The target is a DUF4829 domain-containing protein from the bacterium Paenibacillus albidus, and the sequence used here may be just one domain of it. The binder is a small designed protein of 63 residues.

Target sequence: MDVRRQAGYVILLLVMLTGCDSALPEQTATSDRPPVQEETVSQQEEAVRSALRETLNLSFRIFDAMEQKDYDYLQSVASTGVTINKDQNIISHRYGDQIIEVNFLKDLHLGNLEYRFYDLDETGTKMELGFAVLRESASEVYLKFVQGAEGWLLAGMITN

Starting binder sequence: QRRRARFRSRGRYYIGPSDYRAYLRIFREMEEAVEENGDSKEATIALQEAFTERILDVYFGDQ

Structure prediction before any mutation:
């Protein structure tokens, strides 16, 4: 694997008013087709890294908030498609014509919460994280996120 | 080499087989850290953020 300089090859459209620009229209096609794919791949990796960082940290704080019954925090990170029912301690979201309701989870912490996977959609705006909960019996938790104007927001929770 | 940190199945990106031992080590270290140091909200948040960064390092980490 090569270490490639990420020189940030900004394709500066050559507009040259250099001192030697002596009246020839030099709009000849340049032979430089920059390796845009490398910059695009690096930018895509940084976008995934940033999305994953934000949603992982959100996940852990959401699990803590359900344990602590911190409704203000849960509401602050809930997207418009999510309802936090404080009377029943339920997180619900709408998917098409269905409403999925899940009770607040208890006893989730770093000691029993094994991260499994991420799934970021093609637009980079919808994230799903999968966790295994390792208690007396294993169960699975999936958190869904959507990118909002000010950051990532909880879009749903599903348990098995 | 860090190219194969991910394993894709049905659109999901799992920790890849080549990095599985590194991930298990991170998980056990966090388990122990929580048992030893998770007494305050600030410590818990710090451990959560550290765990996140370790997960990112498995996928995208530098040597």
């Amino acid at each position: 694997m090569d270490v490639r300089r990420q020189a940030g090859y900004v394709i500066l459209l050559l507009v040259m008013l250099t001192g030697c620009d002596s009246a020839l229209p030099e709009q000849t096609a340049t032979s430089d087709r920059p390796p845009v794919q490398e910059e695009t791949v690096s930018q895509q990796e940084e976008a995934v890294r940033s999305a994953l960082r934000e949603t992982l940290n959100l996940s852990f704080r959401i699990f803590d908030a359900m344990e602590q019954k911190d409704y203000d925090y849960l509401q602050s990170v809930a997207s418009t498609g999510v309802t936090i029912n404080k009377d029943q301690n339920i997180i619900s979201h709408r998917y098409g014509d269905q409403i999925i309701e899940v009770n607040f989870l208890k006893d989730l912490h770093l000691g029993n919460l094994e991260y499994r996977f991420y799934d970021l959609d093609e637009t980079g705006t919808k994230m799903e994280l999968g966790f295994a909960v390792l208690r007396e019996s294993a169960s699975e938790v999936y958190l869904k996120f959507v990118q909002g104007a000010e950051g990532w927001l909880l879009a749903g929770m599903i348990t098995n | 080499q860090r190219r194969r940190a991910r394993f894709r199945s049905r659109g999901r990106y799992y920790i890849g087989p080549s990095d599985y031992r590194a991930y298990l080590r991170i998980f056990r270290e966090m388990e122990e850290a929580v048992e030893e140091n998770g007494d305050s909200k600030e410590a818990t948040i710090a451990l959560q953020e550290a765990f996140t960064e370790r997960i990112l390092d498995v996928y995208f980490g530098d040597q």

Every structure and every binding effect described here is computed; none is measured.

The site on the target has two main parts. One is a helical surface where greasy residues (Val48, Leu52, Leu56, Phe60) sit among positively charged ones (Arg49, Arg53, Arg61). The other is a run of strand residues from Leu113 to Asp119, rich in aromatic rings, with the loop residues His109, Leu110 and Gly111 just before it. In the starting model, the binder's loop around residues 12 to 15 meets the strand, its second helix lies near Leu110 to Tyr115, and its third helix covers the target's helical surface. There, binder Glu49, Glu53 and Asp57 pair with the three arginines.

Problem: The first step makes three mutations in the starting design: Tyr13 to Ile, Tyr23 to Leu and Glu31 to Asp. Loop residue Tyr13 lies against the target's Tyr118 and shares a backbone-to-backbone hydrogen bond with it. On the second helix, Tyr23 rests on Glu114 and its side chain hydrogen-bonds to the backbone of Tyr115, while Glu31 touches Gly111. Do smaller side chains serve here?

Solution: Predicted binding is stronger, and all three mutations are carried forward. Ile13 keeps both contacts with Tyr118, Leu23 only grazes Tyr115, and Asp31 now reaches Leu110 as well as Gly111. The pose shifts, and binder Arg12 gains a salt bridge with the target's Glu128. That new pairing of opposite charges may help, but the three mutations can't be separated.

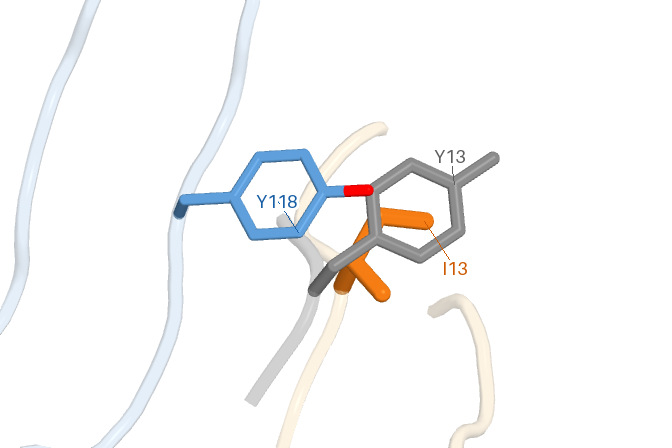
Close-up of Tyr13 to Ile beside the target's Tyr118, with the old binder laid onto the new pose; the old side chain is gray, the new one orange and the target residue blue. Throughout, dashed lines are the polar contacts of just the one model drawn; only those that persist from model to model count as bonds in the text.

Problem: Tyr20, on the second helix, lies against the target's Glu114 and hydrogen-bonds to it. What happens with Tyr20 to Gln, which stays polar but gives up the ring?

Solution: The model sees practically no difference, so the best design so far stays as it is. Gln20 makes only slight contact with Glu114 and Arg116. The interface probably doesn't lean heavily on the tyrosine's ring or its hydrogen bond.

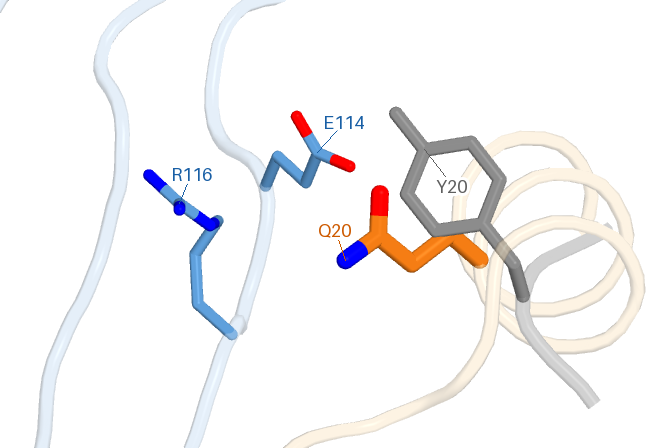
Close-up of Tyr20 to Gln, with the target's Glu114 and Arg116.

Problem: Asp62 sits in the tail after the third helix and has no lasting contact with the target. Does its negative charge matter, if the mutation is Asp62 to Asn?

Solution: Predicted binding is unchanged, and the mutation is not kept. Asn62 makes no lasting contact either, which fits a position that contributes little in this pose.

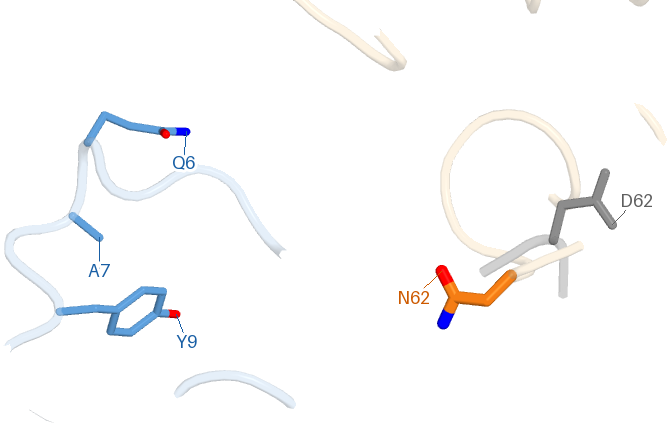
Close-up of Asp62 to Asn, with the target's Gln6, Ala7 and Tyr9.

Problem: Arg54 is on the third helix, but it has no settled contact with the target. Can Arg54 to Phe, a charged residue traded for a greasy aromatic one, make use of the position?

Solution: The variant is less likely to bind, by the model, and Arg54 stays. Phe54 finds no settled contact, and the binder adopts a different pose. The contacts don't explain the loss directly, though a large greasy side chain in place of a charged one may favor other arrangements.

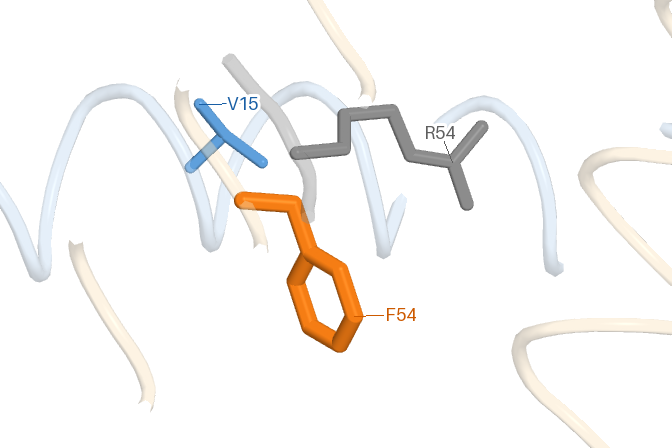
Close-up of Arg54 to Phe, with the target's Val15 and the old binder laid onto the new pose.

Problem: This step joins Arg4 to Ser, Leu56 to Phe and Gly61 to Ala. Arg4 and Gly61 have no steady target contact. Leu56, on the third helix, nestles against the target's Arg49, Leu52 and Arg53. Is a larger greasy residue welcome there?

Solution: The modelled interface deteriorates, and none of the three is kept. Phe56 still meets Arg49 and Arg53 but loses Leu52, and the pose shifts, with binder Phe27 losing several contacts. Phenylalanine's extra bulk may suit this spot poorly, although the other two mutations cloud the reading.

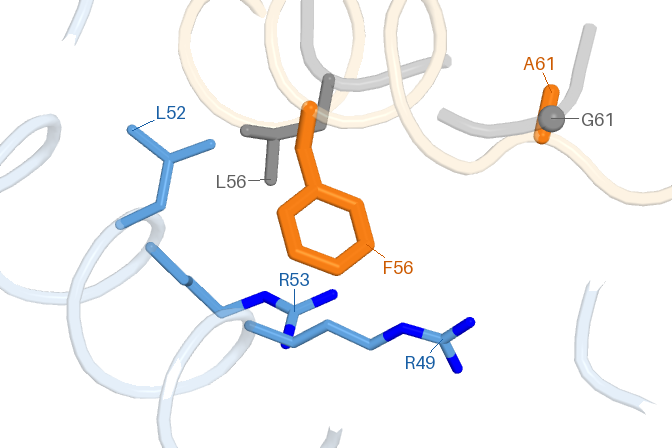
Close-up of Leu56 to Phe and Gly61 to Ala, with the target's Arg49, Leu52 and Arg53 and the old binder laid onto the new pose.

Problem: Ile13 touches the target's Tyr118 and holds the backbone-to-backbone hydrogen bond with it. How much of the side chain is needed, if the mutation is Ile13 to Ala?

Solution: Predicted binding holds level, so Ile13 remains. Ala13 keeps both the contact and the backbone bond. Side-chain size probably counts for little here, since the bond doesn't depend on the side chain's chemistry.

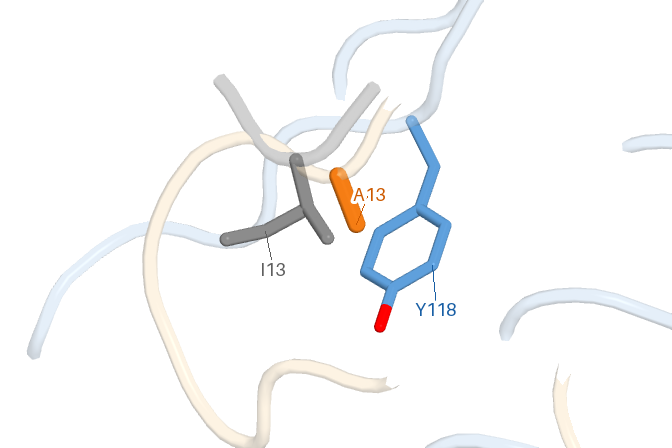
Close-up of Ile13 to Ala, with the target's Tyr118.

Problem: Three mutations come together: Arg3 to Gln, Arg12 to Leu and Asp57 to Asn. Arg3 has no steady contact. Arg12 lies along the target's Phe117 and Asp119 and forms a salt bridge with Glu128, while Asp57, on the third helix, forms one with Arg49. Can the interface do without these charges?

Solution: Predicted binding is weaker, and the best design so far is unchanged. Leu12 keeps only Phe117, Asn57 just brushes Arg49, and Gln3 just brushes Ile158. Losing two pairs of opposite charges is a likely cause, but the step can't say which loss matters more.

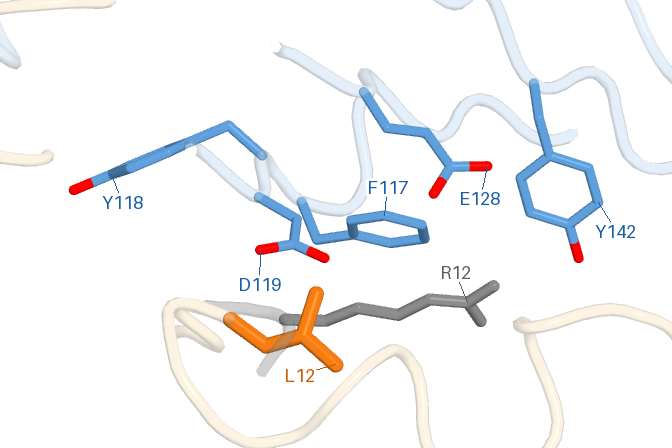
Close-up of Arg12 to Leu, with the target's Phe117, Tyr118, Asp119, Glu128 and Tyr142.

Problem: Arg10, in the loop, makes only passing contact with the target's Asp119. Would Arg10 to Trp, with its broad aromatic surface, gain more of a hold?

Solution: The model calls it a tie, and Arg10 stays. Trp10 does settle against Gln44 and Glu122 as the pose shifts. Both are polar, which may be why the added aromatic surface brings no predicted benefit.

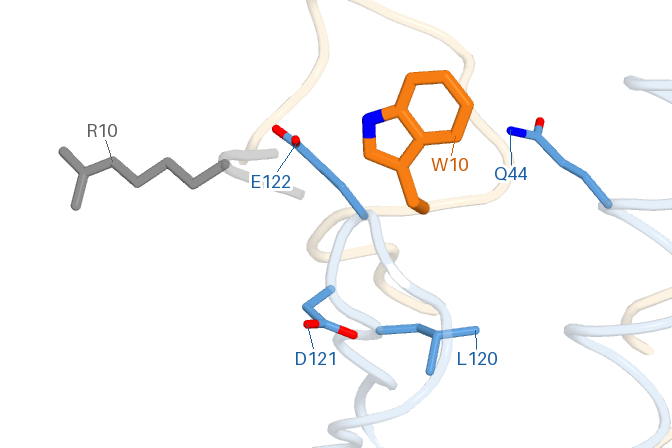
Close-up of Arg10 to Trp, with the target's Gln44, Leu120, Asp121 and Glu122 and the old binder laid onto the new pose.

Problem: Tyr59, near the end of the third helix, touches the target's Leu52, Tyr115 and Tyr118 and hydrogen-bonds to Tyr115. What does Tyr59 to Leu do, giving up both ring and hydroxyl?

Solution: This design is more likely to bind, by the model, and Leu59 is carried forward. Leu59 touches only Tyr115, while binder Ile15 gains contact with Arg116. The contact list, shorter at this position, doesn't explain the gain; a smaller, wholly greasy side chain may simply be easier to accommodate.

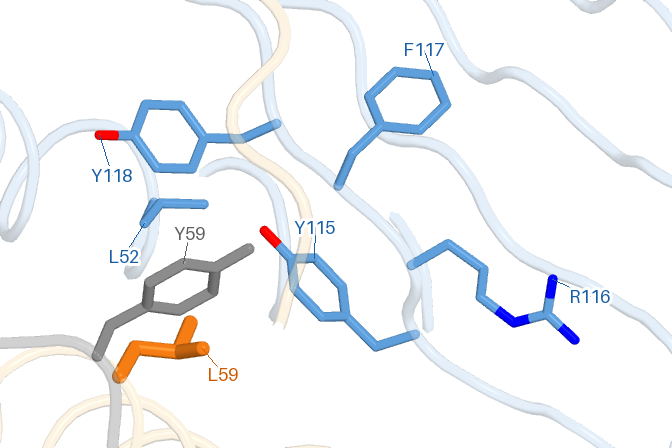
Close-up of Tyr59 to Leu, with the target's Leu52, Tyr115, Arg116, Phe117 and Tyr118.

Problem: The next step combines Arg12 to Ala, Ile13 to Tyr and Ile45 to Val. Arg12 touches the target's Phe117 and Asp119 and pairs with Glu128; Ile13 touches and backbone-bonds to Tyr118; Ile45, on the third helix, lies against Arg61. How does the trio fare?

Solution: The modelled interface deteriorates, and all three are dropped. Tyr13 and Val45 keep their predecessors' contacts, but Ala12 keeps only Phe117. The missing charge pair with Glu128 is a plausible reason, though not an isolated one.

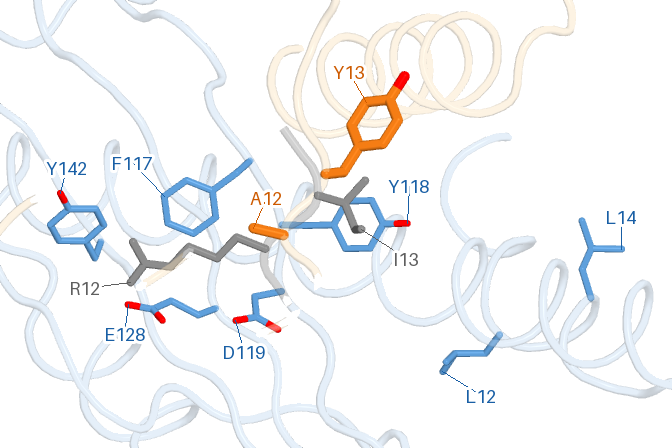
Close-up of Ile13 to Tyr and Arg12 to Ala, with the target's Leu12, Leu14, Phe117, Tyr118, Asp119, Glu128 and Tyr142.

Problem: Here the mutations are Gly11 to His, Tyr14 to Trp and Asp31 to His. Gly11 only skims the target's Tyr118 and Asp119, Tyr14 lies on Phe117, and Asp31 touches Leu110 and Gly111 while its side chain hydrogen-bonds to the backbone of Gly111. Can bulkier rings replace them?

Solution: Predicted binding comes out about even, so the earlier residues stay. His11 still only skims the target, Trp14 adds Arg116 to Phe117, and His31 adds His109 but loses the hydrogen bond. Added aromatic contact may offset that loss, or neither may weigh much.

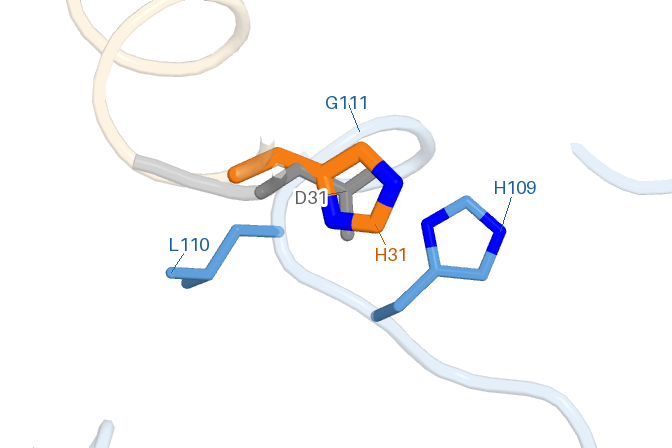
Close-up of Asp31 to His, with the target's His109, Leu110 and Gly111.

Problem: Phe27 to Met, Asp31 to Glu and Gln48 to Met are made together. Phe27, on the second helix, meets the target's Phe60, Leu113 and Tyr115. Asp31 touches Leu110 and Gly111 and bonds to the backbone of Gly111. Gln48, on the third helix, rests on Phe60 and hydrogen-bonds to Asp64. Do longer, more flexible side chains do as well?

Solution: Predicted binding is weaker, and the best design so far stands. Met27 loses Tyr115, and Met48 loses the bond to Asp64, whereas Glu31 keeps its contacts and adds a hydrogen bond to His109. Methionine is neither aromatic nor able to replace glutamine's polar bond, which may account for the drop, though no single mutation can be blamed.

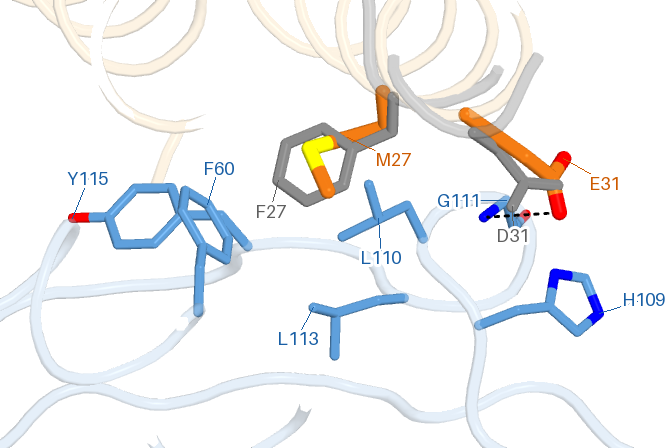
Close-up of Phe27 to Met and Asp31 to Glu, with the target's Phe60, His109, Leu110, Gly111, Leu113 and Tyr115.

Problem: This step sets Ile15 to Leu, Lys41 to Ala and Asp57 to Phe. Ile15 touches the target's Tyr115 and Arg116 and shares a backbone-to-backbone hydrogen bond with Arg116. Lys41 pairs with Asp70, and Asp57 with Arg49. What becomes of these anchors?

Solution: The variant is far less likely to bind, by the model, and nothing is kept. Leu15 retains only Tyr115, Ala41 and Phe57 have no settled contact, and the pose shifts. Two salt bridges vanish at once, a probable part of the large loss, but the shares of the three mutations are unknown.

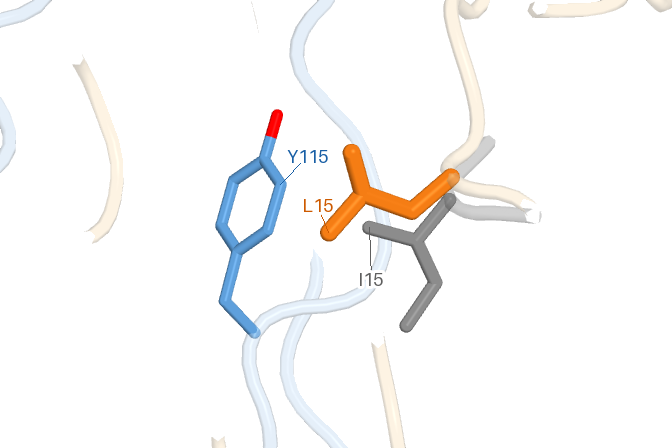
Close-up of Ile15 to Leu, with the target's Tyr115 and the old binder laid onto the new pose.

Problem: Arg4, on the first helix, has no steady contact with the target. Does Arg4 to Leu, which removes its charge, change anything?

Solution: The prediction hardly moves, and Arg4 stays. Leu4 makes no steady contact either, as one might expect of a position away from the interface.

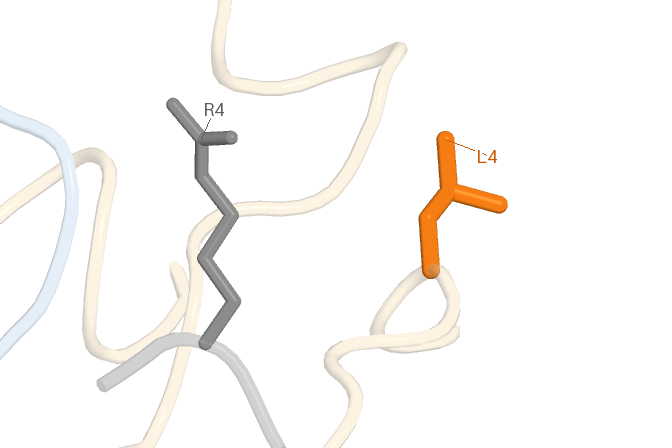
Close-up of Arg4 to Leu, with the old binder laid onto the new pose and no target residue close enough to be drawn.

Problem: Asp31 to Pro, Ile45 to Leu and Glu49 to Asn are tried together. Asp31 touches the target's Leu110 and Gly111 and bonds to the backbone of Gly111, Ile45 lies on Arg61, and Glu49 only lightly meets Asn57. Does the third helix tolerate its pair of changes alongside a proline in the second?

Solution: The modelled interface deteriorates, and the three are set aside. Pro31 keeps its touching contacts but loses the hydrogen bond, Leu45 stays on Arg61, and Asn49 gains a hydrogen bond to Arg61. Proline generally fits poorly within a helix, which may outweigh that gain, but the step doesn't isolate it.

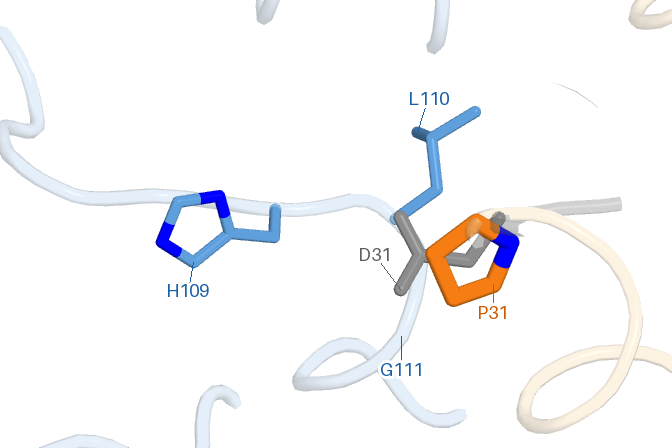
Close-up of Asp31 to Pro, with the target's His109, Leu110 and Gly111.

Problem: Now come Ile13 to Leu, Ile15 to Glu and Tyr20 to Asn. Ile13 touches and backbone-bonds to the target's Tyr118, Ile15 does the same with Arg116 and also touches Tyr115, and Tyr20 touches and hydrogen-bonds to Glu114. Can the loop take a charge at position 15?

Solution: Predicted binding is weaker, and the best design so far remains. Leu13 touches Tyr118 without the backbone bond, Glu15 has no steady contact, and Asn20 barely meets Glu114 and Tyr115. Arg12 also loses its salt bridge as the pose shifts. Swapping greasy isoleucine for charged glutamate is a likely contributor, not a proven one.

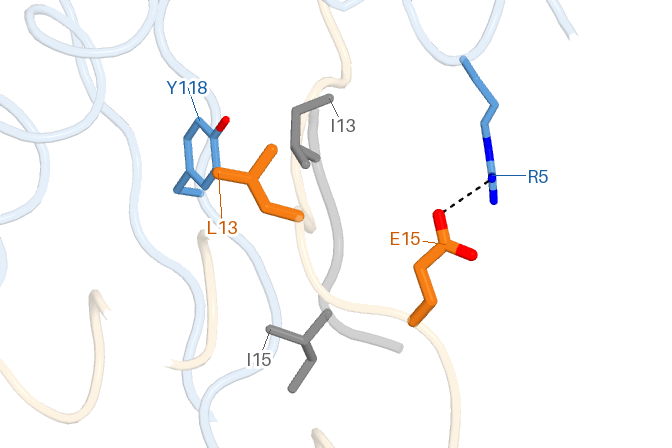
Close-up of Ile13 to Leu and Ile15 to Glu, with the target's Arg5 and Tyr118 and the old binder laid onto the new pose.

Problem: The mutations are Arg12 to Asp, Phe27 to Pro and Ile45 to Arg. Arg12 touches the target's Phe117 and Asp119 and pairs with Glu128, Phe27 meets Phe60, Leu113 and Tyr115, and Ile45 rests on Arg61. What follows when charge and shape change together?

Solution: The model predicts much weaker binding, and all three are rejected. The pose is different: Asp12 has no steady contact, Pro27 touches Gly111 and Leu134 instead, and Arg45 sits close to the like-charged Arg61. Repulsion there may add to the damage, but the causes can't be untangled.

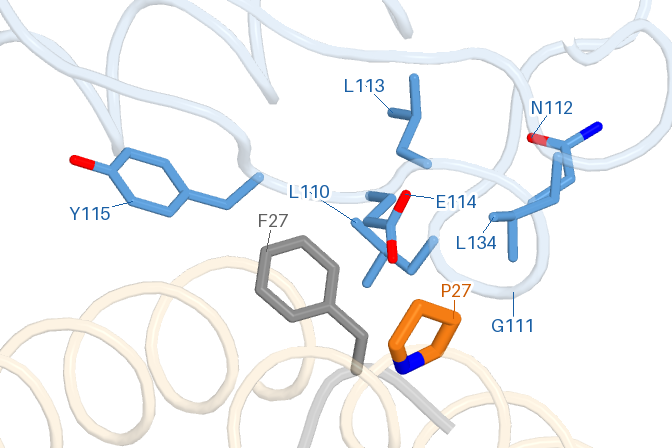
Close-up of Phe27 to Pro, with the target's Leu110, Gly111, Asn112, Leu113, Glu114, Tyr115 and Leu134.

Problem: Leu56, on the third helix, sits against the target's Arg49, Leu52 and Arg53. What does Leu56 to Arg do, as the only mutation?

Solution: Predicted binding is drastically weaker, and Leu56 stays. The model no longer settles on a trustworthy pose, so no new contacts can be read. A positive charge placed beside two arginines is a likely reason.

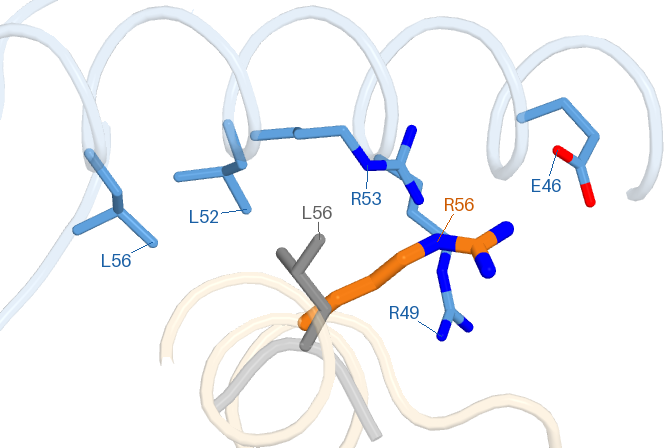
Close-up of Leu56 to Arg, with the target's Glu46, Arg49, Leu52, Arg53 and Leu56 and the variant laid onto the earlier design's pose.

The overall best is therefore the design that gained Leu59. It differs from the start by Tyr13 to Ile, Tyr23 to Leu, Glu31 to Asp and Tyr59 to Leu, and its predicted binding is far stronger than the starting design's.

Final binder sequence: QRRRARFRSRGRIYIGPSDYRALLRIFREMDEAVEENGDSKEATIALQEAFTERILDVLFGDQ

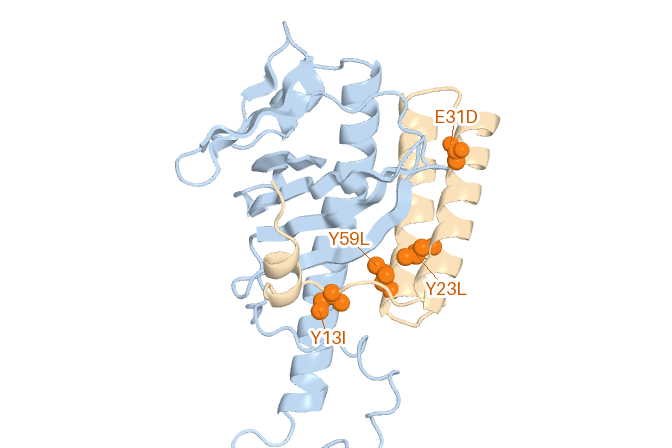
The whole final complex, with the target in pale blue, the binder in pale orange and the side chains that differ from the start as orange spheres.

So what does this target want from a binder? The predictions favor a greasy, medium-sized residue at position 56, against Arg49, Leu52 and Arg53. Arginine there, tested alone, is very damaging, and phenylalanine appears in a weaker combination. Leucine at 59 is favored over tyrosine, also on the evidence of a single mutation.

Around that core, the predictions favor charges opposite to the target's: Arg12 toward Glu128, Lys41 toward Asp70, Glu53 toward Arg53 and Asp57 toward Arg49. Every step that removes the charge at 12, 41 or 57 does worse, but always with other mutations present, and Glu53 is never tested. Isoleucine at 15, phenylalanine at 27 and glutamine at 48 also look worth keeping, with the same doubt.

Some positions are forgiving. Position 13 accepts alanine as well as isoleucine, and position 20 accepts glutamine. At 31, histidine appears in a combination that holds level, while proline appears in one that does worse. Positions 4, 10 and 62 show little effect when changed alone. Lack of contact is no guarantee of freedom, however, since phenylalanine at 54 weakens the prediction.

What to avoid, then, is positive charge beside the target's arginines, loss of the paired charges, and proline within the second helix, the last two being cautions drawn from combined mutations.